User: A lysine near the end of a helix stands out at this site on an archaeal CoA-binding protein, with a leucine beside it and loops nearby. I have a nanobody aimed at that patch.

The target: MPIPFLPDVKSIAVVGASRNPKKWGHKVFKALLQYSDVTTYPVNPNAETIEGRKAYSSIEVLPEVPELVITVVPPTISEKVVTQAKKLGVNRIWFQPGSESEKAKETAKQANIQVFSNACMVVSSQKGEVSPPENPRE

The starting nanobody: QVQLVESGGGLVRPGGSLRLSCAASGSISSIRHNGWYRQAPGKQRELVARIFNDGRTVYADSVKGRFTISRDNAKNAVYLQMNSLKPEDTAVYYCNAYFRSGKYEHYWGQGTQVTVSS

The predicted pose of the binder on its target:
Amino acid sequence: MPIPFLPDVKSIAVVGASRNPKKWGHKVFKALLQYSDVTTYPVNPNAETIEGRKAYSSIEVLPEVPELVITVVPPTISEKVVTQAKKLGVNRIWFQPGSESEKAKETAKQANIQVFSNACMVVSSQKGEVSPPENPRE
Amino acid sequence: QVQLVESGGGLVRPGGSLRLSCAASGSISSIRHNGWYRQAPGKQRELVARIFNDGRTVYADSVKGRFTISRDNAKNAVYLQMNSLKPEDTAVYYCNAYFRSGKYEHYWGQGTQVTVSS
Repeated sequence: MPIPFLPDVKSIAVVGASRNPKKWGHKVFKALLQYSDVTTYPVNPNAETIEGRKAYSSIEVLPEVPELVITVVPPTISEKVVTQAKKLGVNRIWFQPGSESEKAKETAKQANIQVFSNACMVVSSQKGEVSPPENPRE
Repeated sequence: QVQLVESGGGLVRPGGSLRLSCAASGSISSIRHNGWYRQAPGKQRELVARIFNDGRTVYADSVKGRFTISRDNAKNAVYLQMNSLKPEDTAVYYCNAYFRSGKYEHYWGQGTQVTVSS
């Protein structure tokens, strides 16, 4: 099953994936596991596994360059992730609410990386289309 | 269109060395980086080493200090020098190019077998 609103995406990295079900990094990662056509990599340097999947320390060491990078981290960390994504040649980046900064978005756009912001992957999956958060803290 | 052909695999004893070569042909001017990946039976493919177009490199922790990736632009070739080989290095090794043709995509060679055994 592909992602309906991103049907050509076959690989995703979730930077800030979490084992803690109360954190958005867990909710986002878990929601993406429903899409069987997509290989989703959890990126968290402090975990060996998340939801039964090998966790990676950074997007630089993944077994492929992911077609989409999702950040669920503070904005300053997202800026570092954008630098990594630019170097790797990542095609698309999705900032979860609260994960973006104007600097991160501008750097990605200047590197010809397609940017998704003001969008929540969990809500978008529920609605079947790219959708903003229903609550500013989500 | 880029075509990648690996060579240099084989059977080697633990502690030995091998040098893998990857010959690239076709339109290579857009390559963002090259890499070597490996896949052991029943396991997921993993990154071994990557070399960027500016010459910087990234290595998997399991191979740091033992393996060296390099590129010869005049020959359109990428190499993996593998020293101090261990049985856990046994796998099919794949050469990879990552470049933009519309969007950035991976291009893979056929693979070459490396077997480290007594």

How does it sit?

Expert: Every structure and change in binding here is a computer prediction, with no bench measurement behind it. Numbering is sequential along each chain, not by an antibody scheme. The nanobody's CDR1 and CDR2 meet the target's helical Lys86, Lys87 and Leu88. CDR3 lies along the target's loop residues Val65, Gly89 and Asn91, while the framework touches its Val61 and Pro63.

User: Can I order the nanobody with histidine 33 to phenylalanine, tyrosine 98 to phenylalanine and serine 101 to glycine without losing binding?

Expert: No, predicted binding drops sharply, and no reliable pose emerges. His33 in CDR1 and Tyr98 in CDR3 hydrogen-bond to the backbone of the target's Leu88 and Gly89, respectively, while Ser101 has no steady contact. Phenylalanine's ring cannot make those bonds, but the blame cannot be pinned on one edit.

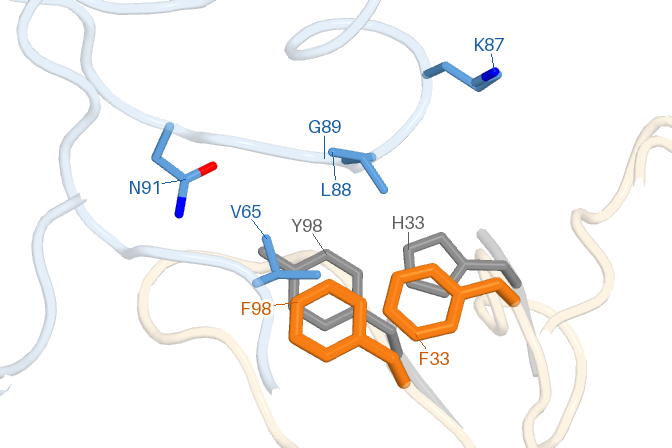
Histidine 33 and tyrosine 98 to phenylalanine near Leu88 and Gly89, with old side chains gray, new ones orange and target residues blue. Here and below, any dashes link polar atoms that lie close in one sampled model; the text counts only contacts that most of the models share.

User: Would arginine 56 to aspartate hurt the binder's grip?

Expert: No, it is predicted to improve it. Arg56 in CDR2 puts a positive charge against the target's positive Lys87. Aspartate keeps the packing and forms a salt bridge, so the gain likely comes from turning repulsion into attraction. This becomes the best design so far.

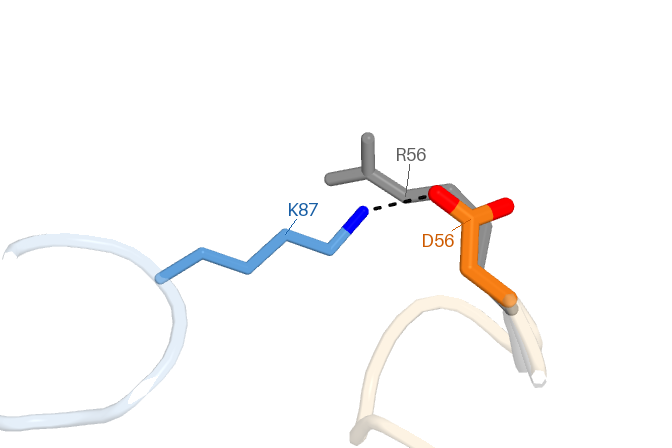
Arginine 56 to aspartate beside the target's Lys87.

User: Building on that, do phenylalanine 52 to serine, tyrosine 59 to phenylalanine and tyrosine 98 to phenylalanine make a weaker or stronger partner?

Expert: Much weaker, by prediction. Phe52 in CDR2 rests on the target's Lys87 and Leu88, and little serine loses that contact. Position 98 gives up its hold on the target's Gly89, position 59 stops grazing its Val61, and the binder's Asp54 loses a salt bridge to Lys87. Removing the ring at 52 is a plausible cause, though not isolated here.

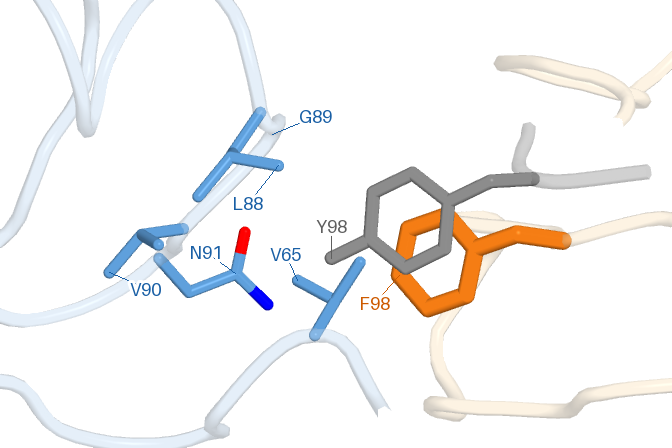
Tyrosine 98 to phenylalanine near the target's Val65 and Gly89.

User: Is it safe to order phenylalanine 52 to glutamine, aspartate 56 to phenylalanine and tyrosine 59 to histidine?

Expert: No, binding is expected to fall steeply, and the complex has no dependable pose. These CDR2 edits remove the ring covering the target's Leu88 and a negative charge facing its Lys87. Either could matter more than the faint contact at 59.

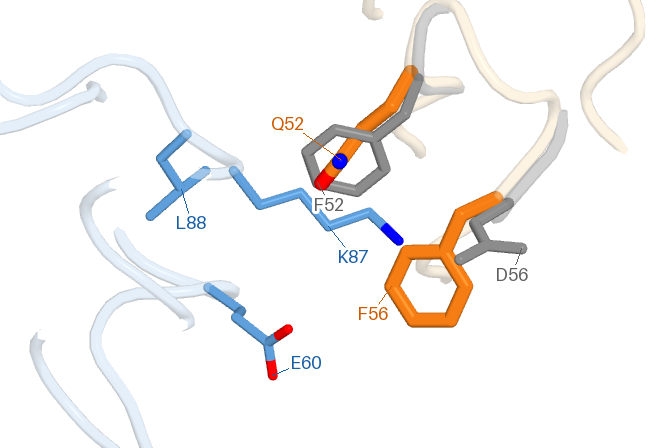
Phenylalanine 52 to glutamine and aspartate 56 to phenylalanine, laid onto the earlier pose by the target's Glu60, Lys87 and Leu88.

User: Would arginine 32 to glutamine, aspartate 54 to glutamate and tyrosine 104 to glutamine hurt the grip?

Expert: No, the modelled grip improves. In CDR1, Gln32 keeps arginine's hydrogen bonds to the backbone of the target's Lys86 and Lys87, and adds contact with Gly89. In CDR3, Gln104 trades tyrosine's contacts at the target's Gly89 and Asn91 for hydrogen bonds to its Val65 and Pro66 backbone, lying against Glu67 and Asn91. Glu54 loses the salt bridge to the target's Lys87, so the glutamines may outweigh that loss. All three edits carry forward.

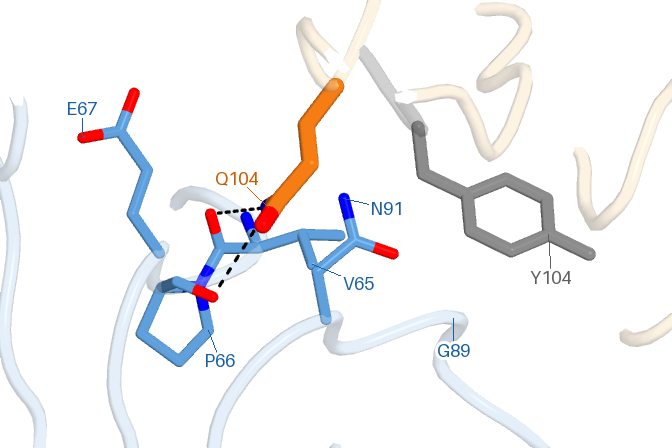
Tyrosine 104 to glutamine among the target's Val65, Pro66, Glu67 and Asn91.

User: Weaker or stronger with phenylalanine 52 to arginine, glutamate 54 to serine and serine 101 to glycine?

Expert: Far weaker, the prediction says. Arg52 reaches only the target's Lys87, giving up phenylalanine's contacts with Glu60 and Leu88 and probably meeting repulsion. Ser54 makes no steady contact, and Gly101 loses a backbone hydrogen bond to the target's Asn91. The pose shifts, and the binder's Gln32 lets go too.

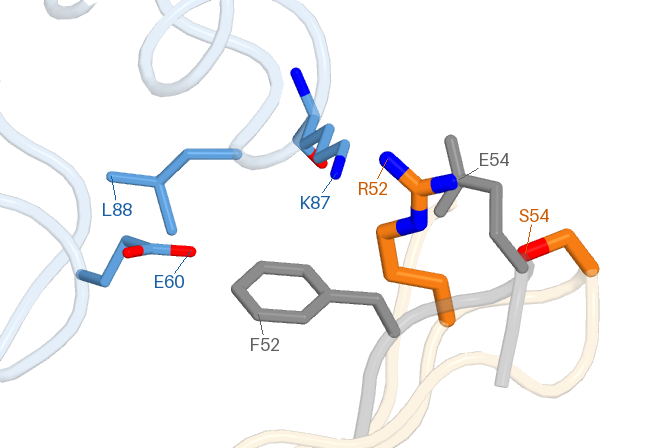
Phenylalanine 52 to arginine and glutamate 54 to serine near the target's Glu60, Lys87 and Leu88.

User: Can I order glutamine 32 to asparagine, tyrosine 98 to phenylalanine and glutamine 104 to valine without worrying?

Expert: Yes, predicted binding holds steady, though the best design so far stays in place. Shorter Asn32 only skims the target's helix end, and Val104 has no steady contact. Phe98 still lies on the target's Val65 and Gly89, and the binder's Arg100 now bonds to that Gly89 backbone. The hydrogen bonds from 32, 98 and 104 seem dispensable here.

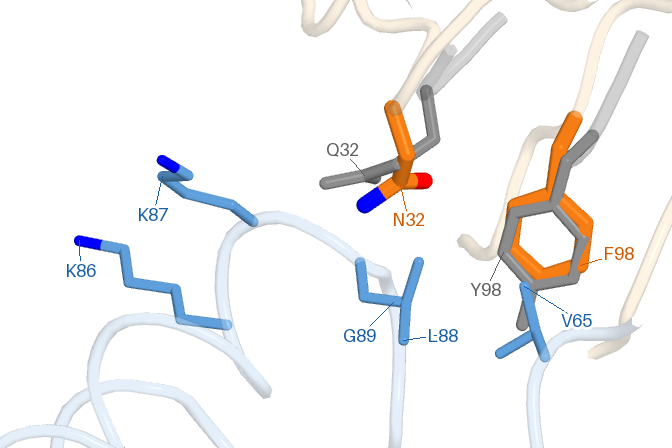
Glutamine 32 to asparagine and tyrosine 98 to phenylalanine near the target's Val65, Lys86, Lys87 and Gly89.

User: Would histidine 33 to isoleucine, arginine 50 to valine and valine 58 to tyrosine hurt?

Expert: Yes, badly in the prediction, which settles on no trustworthy pose. His33 and CDR2's Arg50 both lean on the target's Leu88, and they hydrogen-bond to its backbone there and at Glu60 and Leu62, respectively. Greasy replacements cannot supply those bonds. Tyrosine might also crowd the target's Glu60 and Val61, where Val58 sits.

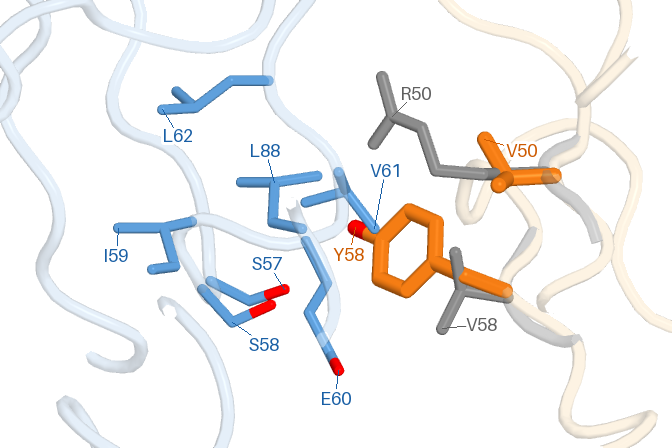
Arginine 50 to valine and valine 58 to tyrosine, laid onto the earlier pose by the target's Glu60, Val61, Leu62 and Leu88.

User: Is glutamine 104 to proline a weaker or stronger partner?

Expert: Neither, as modelled, and it is not kept. Proline loses glutamine's contacts along the target's Val65 to Glu67 loop, but the binder's His106 picks up a hydrogen bond to the Val65 backbone, which may compensate.

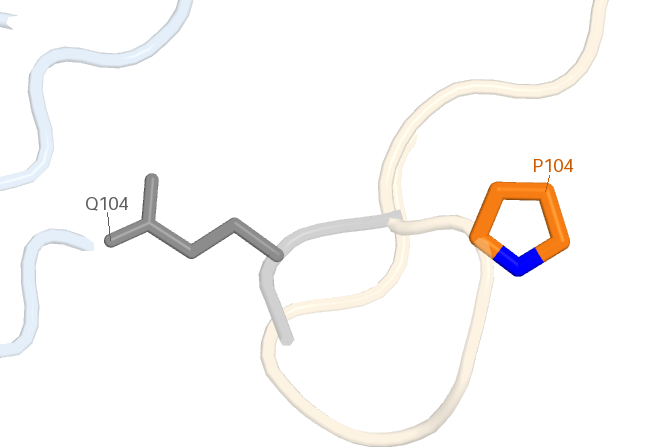
Glutamine 104 to proline, with the old binder laid onto the new pose and no target residue close enough to draw.

User: Could I safely order glutamate 54 to proline, tyrosine 98 to leucine and arginine 100 to leucine?

Expert: No, computed binding drops a long way. Arg100 in CDR3 hydrogen-bonds to the target's Asn91 and the backbone of Val90, Ala111 and Asn112, whereas leucine finds no steady contact. Leu98 slips off the target's Val65 and only brushes Leu88 and Gly89, and Pro54 leaves its Lys87. Loosening two CDR3 positions at once may be the trouble.

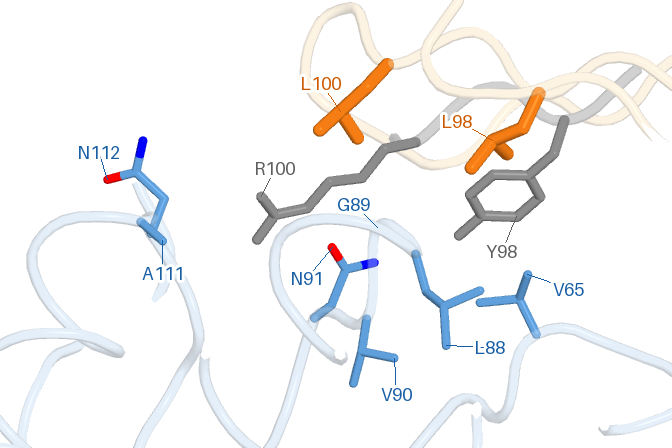
Arginine 100 and tyrosine 98 to leucine near the target's Val65, Gly89, Val90 and Asn91.

User: Would glutamate 54 to aspartate, aspartate 56 to serine and arginine 100 to phenylalanine hurt the grip?

Expert: No, the predicted grip gets better. Asp54 regains its salt bridge to the target's Lys87, and Ser56 hydrogen-bonds to that lysine in place of its own former salt bridge. Phe100 swaps arginine's hydrogen bonds for a ring against the target's Asn91, while the binder's Gln32 loses its contacts. No single edit can take the credit, and together they make the best design so far.

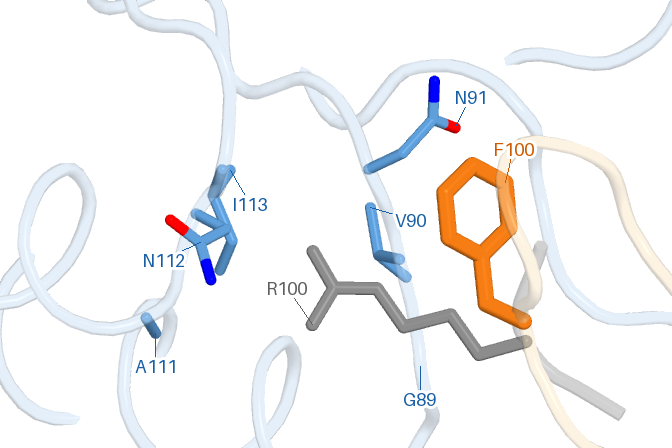
Arginine 100 to phenylalanine near the target's Gly89, Val90, Asn91 and Asn112.

User: Weaker or stronger with arginine 50 to glycine, tyrosine 59 to phenylalanine and phenylalanine 100 to leucine?

Expert: Much weaker, it appears from the prediction, with no credible pose. Glycine removes the side chain that spans the target's Glu60 backbone and Leu88, and leucine removes the ring on its Asn91. Both are likelier culprits than position 59, which hardly meets the target.

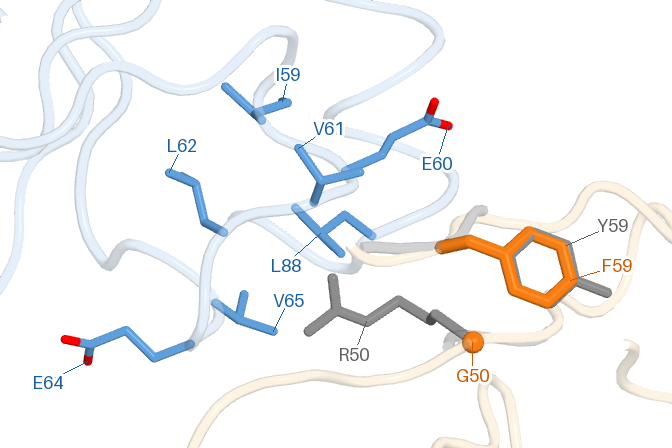
Arginine 50 to glycine and tyrosine 59 to phenylalanine, laid onto the earlier pose by the target's Glu60, Val61 and Leu88.

User: Can I order arginine 50 to lysine, aspartate 54 to glutamate and phenylalanine 100 to threonine without losing binding?

Expert: No, predicted binding drops. Lys50 keeps the charge and the contact with the target's Leu88 but misses the Glu60 backbone, hinting that arginine's broad hydrogen-bonding tip matters. Glu54 retains the salt bridge. Thr100 meets the target's Gly89 instead of Asn91, and the binder's Gln104 leaves Val65, so CDR3 may share the blame.

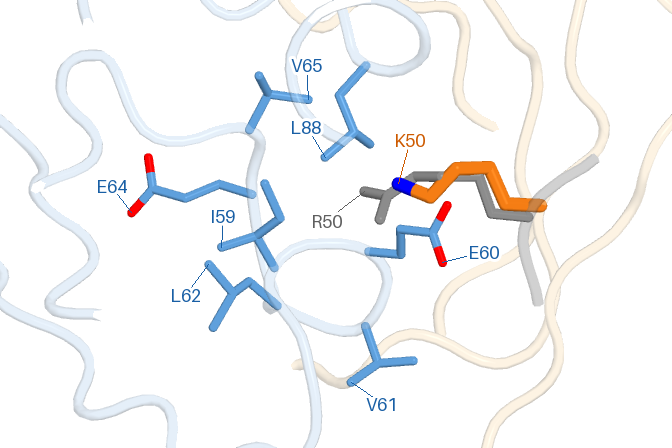
Arginine 50 to lysine near the target's Glu60, Leu62 and Leu88.

User: Would tyrosine 59 to isoleucine, tyrosine 98 to isoleucine and glutamine 104 to tyrosine hurt?

Expert: No, binding is expected to hold, although the pose shifts and the variant is not kept. Ile59 makes no steady contact, and Ile98 keeps the target's Val65 but loses Gly89. Tyr104 leaves Val65 to cover the target's Gly89 and Asn91, hydrogen-bonding to Asn91 and the Ala111 backbone. That may offset the losses, which include the binder's Asp54 salt bridge.

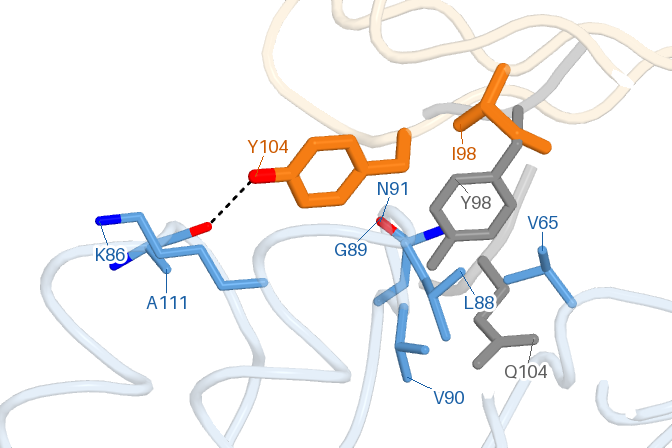
Glutamine 104 to tyrosine and tyrosine 98 to isoleucine near the target's Val65, Gly89 and Asn91, with the old binder laid onto the new pose.

User: Is phenylalanine 52 to leucine, alone, weaker or stronger?

Expert: Far weaker, as computed. Leucine keeps contact with the target's Lys87 but loses Glu60 and Leu88, and the binder's Ser56 loses its hydrogen bond. This edit isolates position 52: being hydrophobic is apparently not enough, and a broad ring seems needed to span the patch.

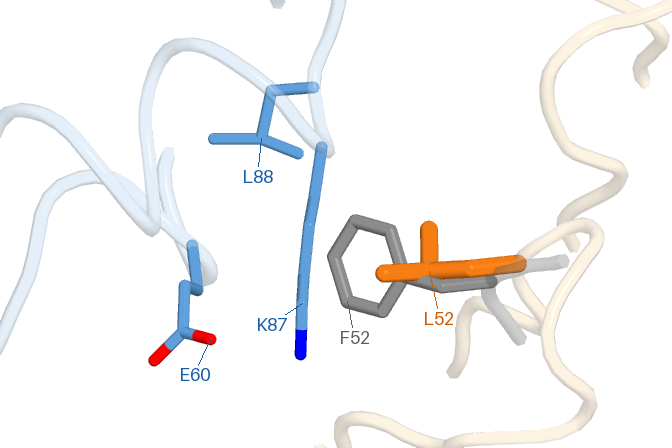
Phenylalanine 52 to leucine beside the target's Glu60, Lys87 and Leu88.

User: Can I order tyrosine 59 to glutamate, tyrosine 98 to phenylalanine and phenylalanine 100 to tryptophan?

Expert: Yes, predicted binding is about level, so the best design so far stands. Glu59 grazes the target's Val61 as tyrosine does. Phe98 covers its Val65 and Gly89 without the hydrogen bond, and Trp100 rests on its Asn91. Keeping rings at 98 and 100 appears sufficient.

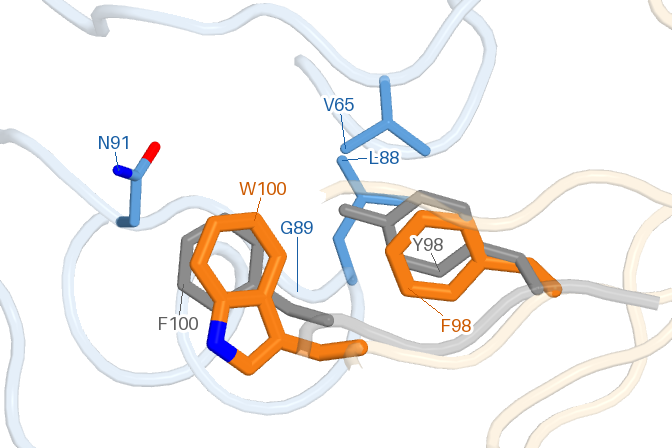
Tyrosine 98 to phenylalanine and phenylalanine 100 to tryptophan near the target's Val65, Gly89 and Asn91.

User: Would valine 58 to serine hurt the grip?

Expert: No, the modelled grip barely changes, and the edit is not kept. Serine in this CDR2 position still meets the target's Glu60 but loses Val61, and the binder's Asp54 salt bridge lapses. The contacts don't explain why that costs so little.

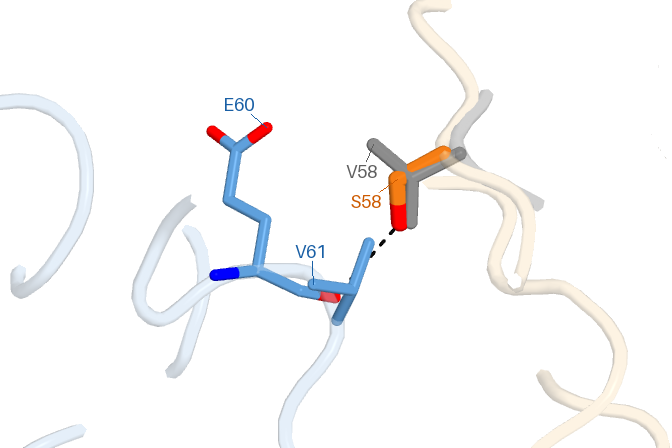
Valine 58 to serine beside the target's Glu60 and Val61.

User: Which design comes out best overall?

Expert: The one with Gln32, Ser56, Phe100 and Gln104, and with Asp54 back as it began. Its predicted binding is far better than the starting nanobody's, with a confidently modelled interface.

Its sequence: QVQLVESGGGLVRPGGSLRLSCAASGSISSIQHNGWYRQAPGKQRELVARIFNDGSTVYADSVKGRFTISRDNAKNAVYLQMNSLKPEDTAVYYCNAYFFSGKQEHYWGQGTQVTVSS

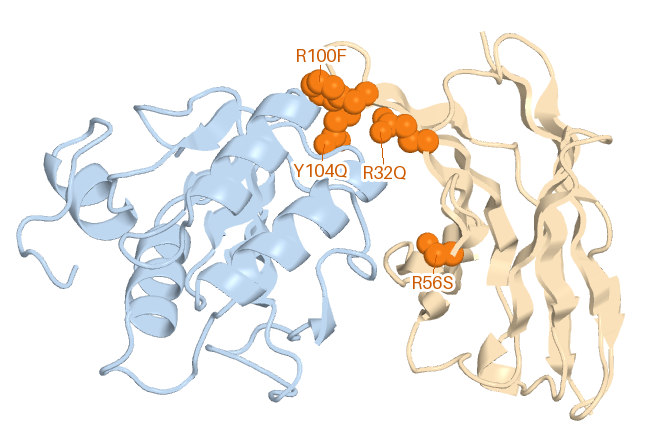
The whole final complex, target pale blue and binder pale orange, with side chains that differ from the start as orange spheres.

User: What does this target want from a binder?

Expert: The predictions favor a core built around the target's Lys87 and Leu88. The binder's Phe52 has the clearest support, its ring spanning those residues and Glu60. Beside it, they favor His33 and Arg50, which touch the target's Leu88 and hydrogen-bond to its backbone, though both are only replaced alongside other edits. Facing Lys87, they favor acidic or small polar side chains, such as the binder's Asp54 and Ser56.

In CDR3, they favor a ring at 100 against the target's Asn91 and a side chain at 98 that stays on its Val65, with the tyrosine hydroxyl optional. Binder positions 32, 59 and 104 look tolerant, and 58 accepts serine. The things to avoid are positive charge at 56, losing the ring at 52, and stripping the hydrogen-bonding groups from 33 or 50.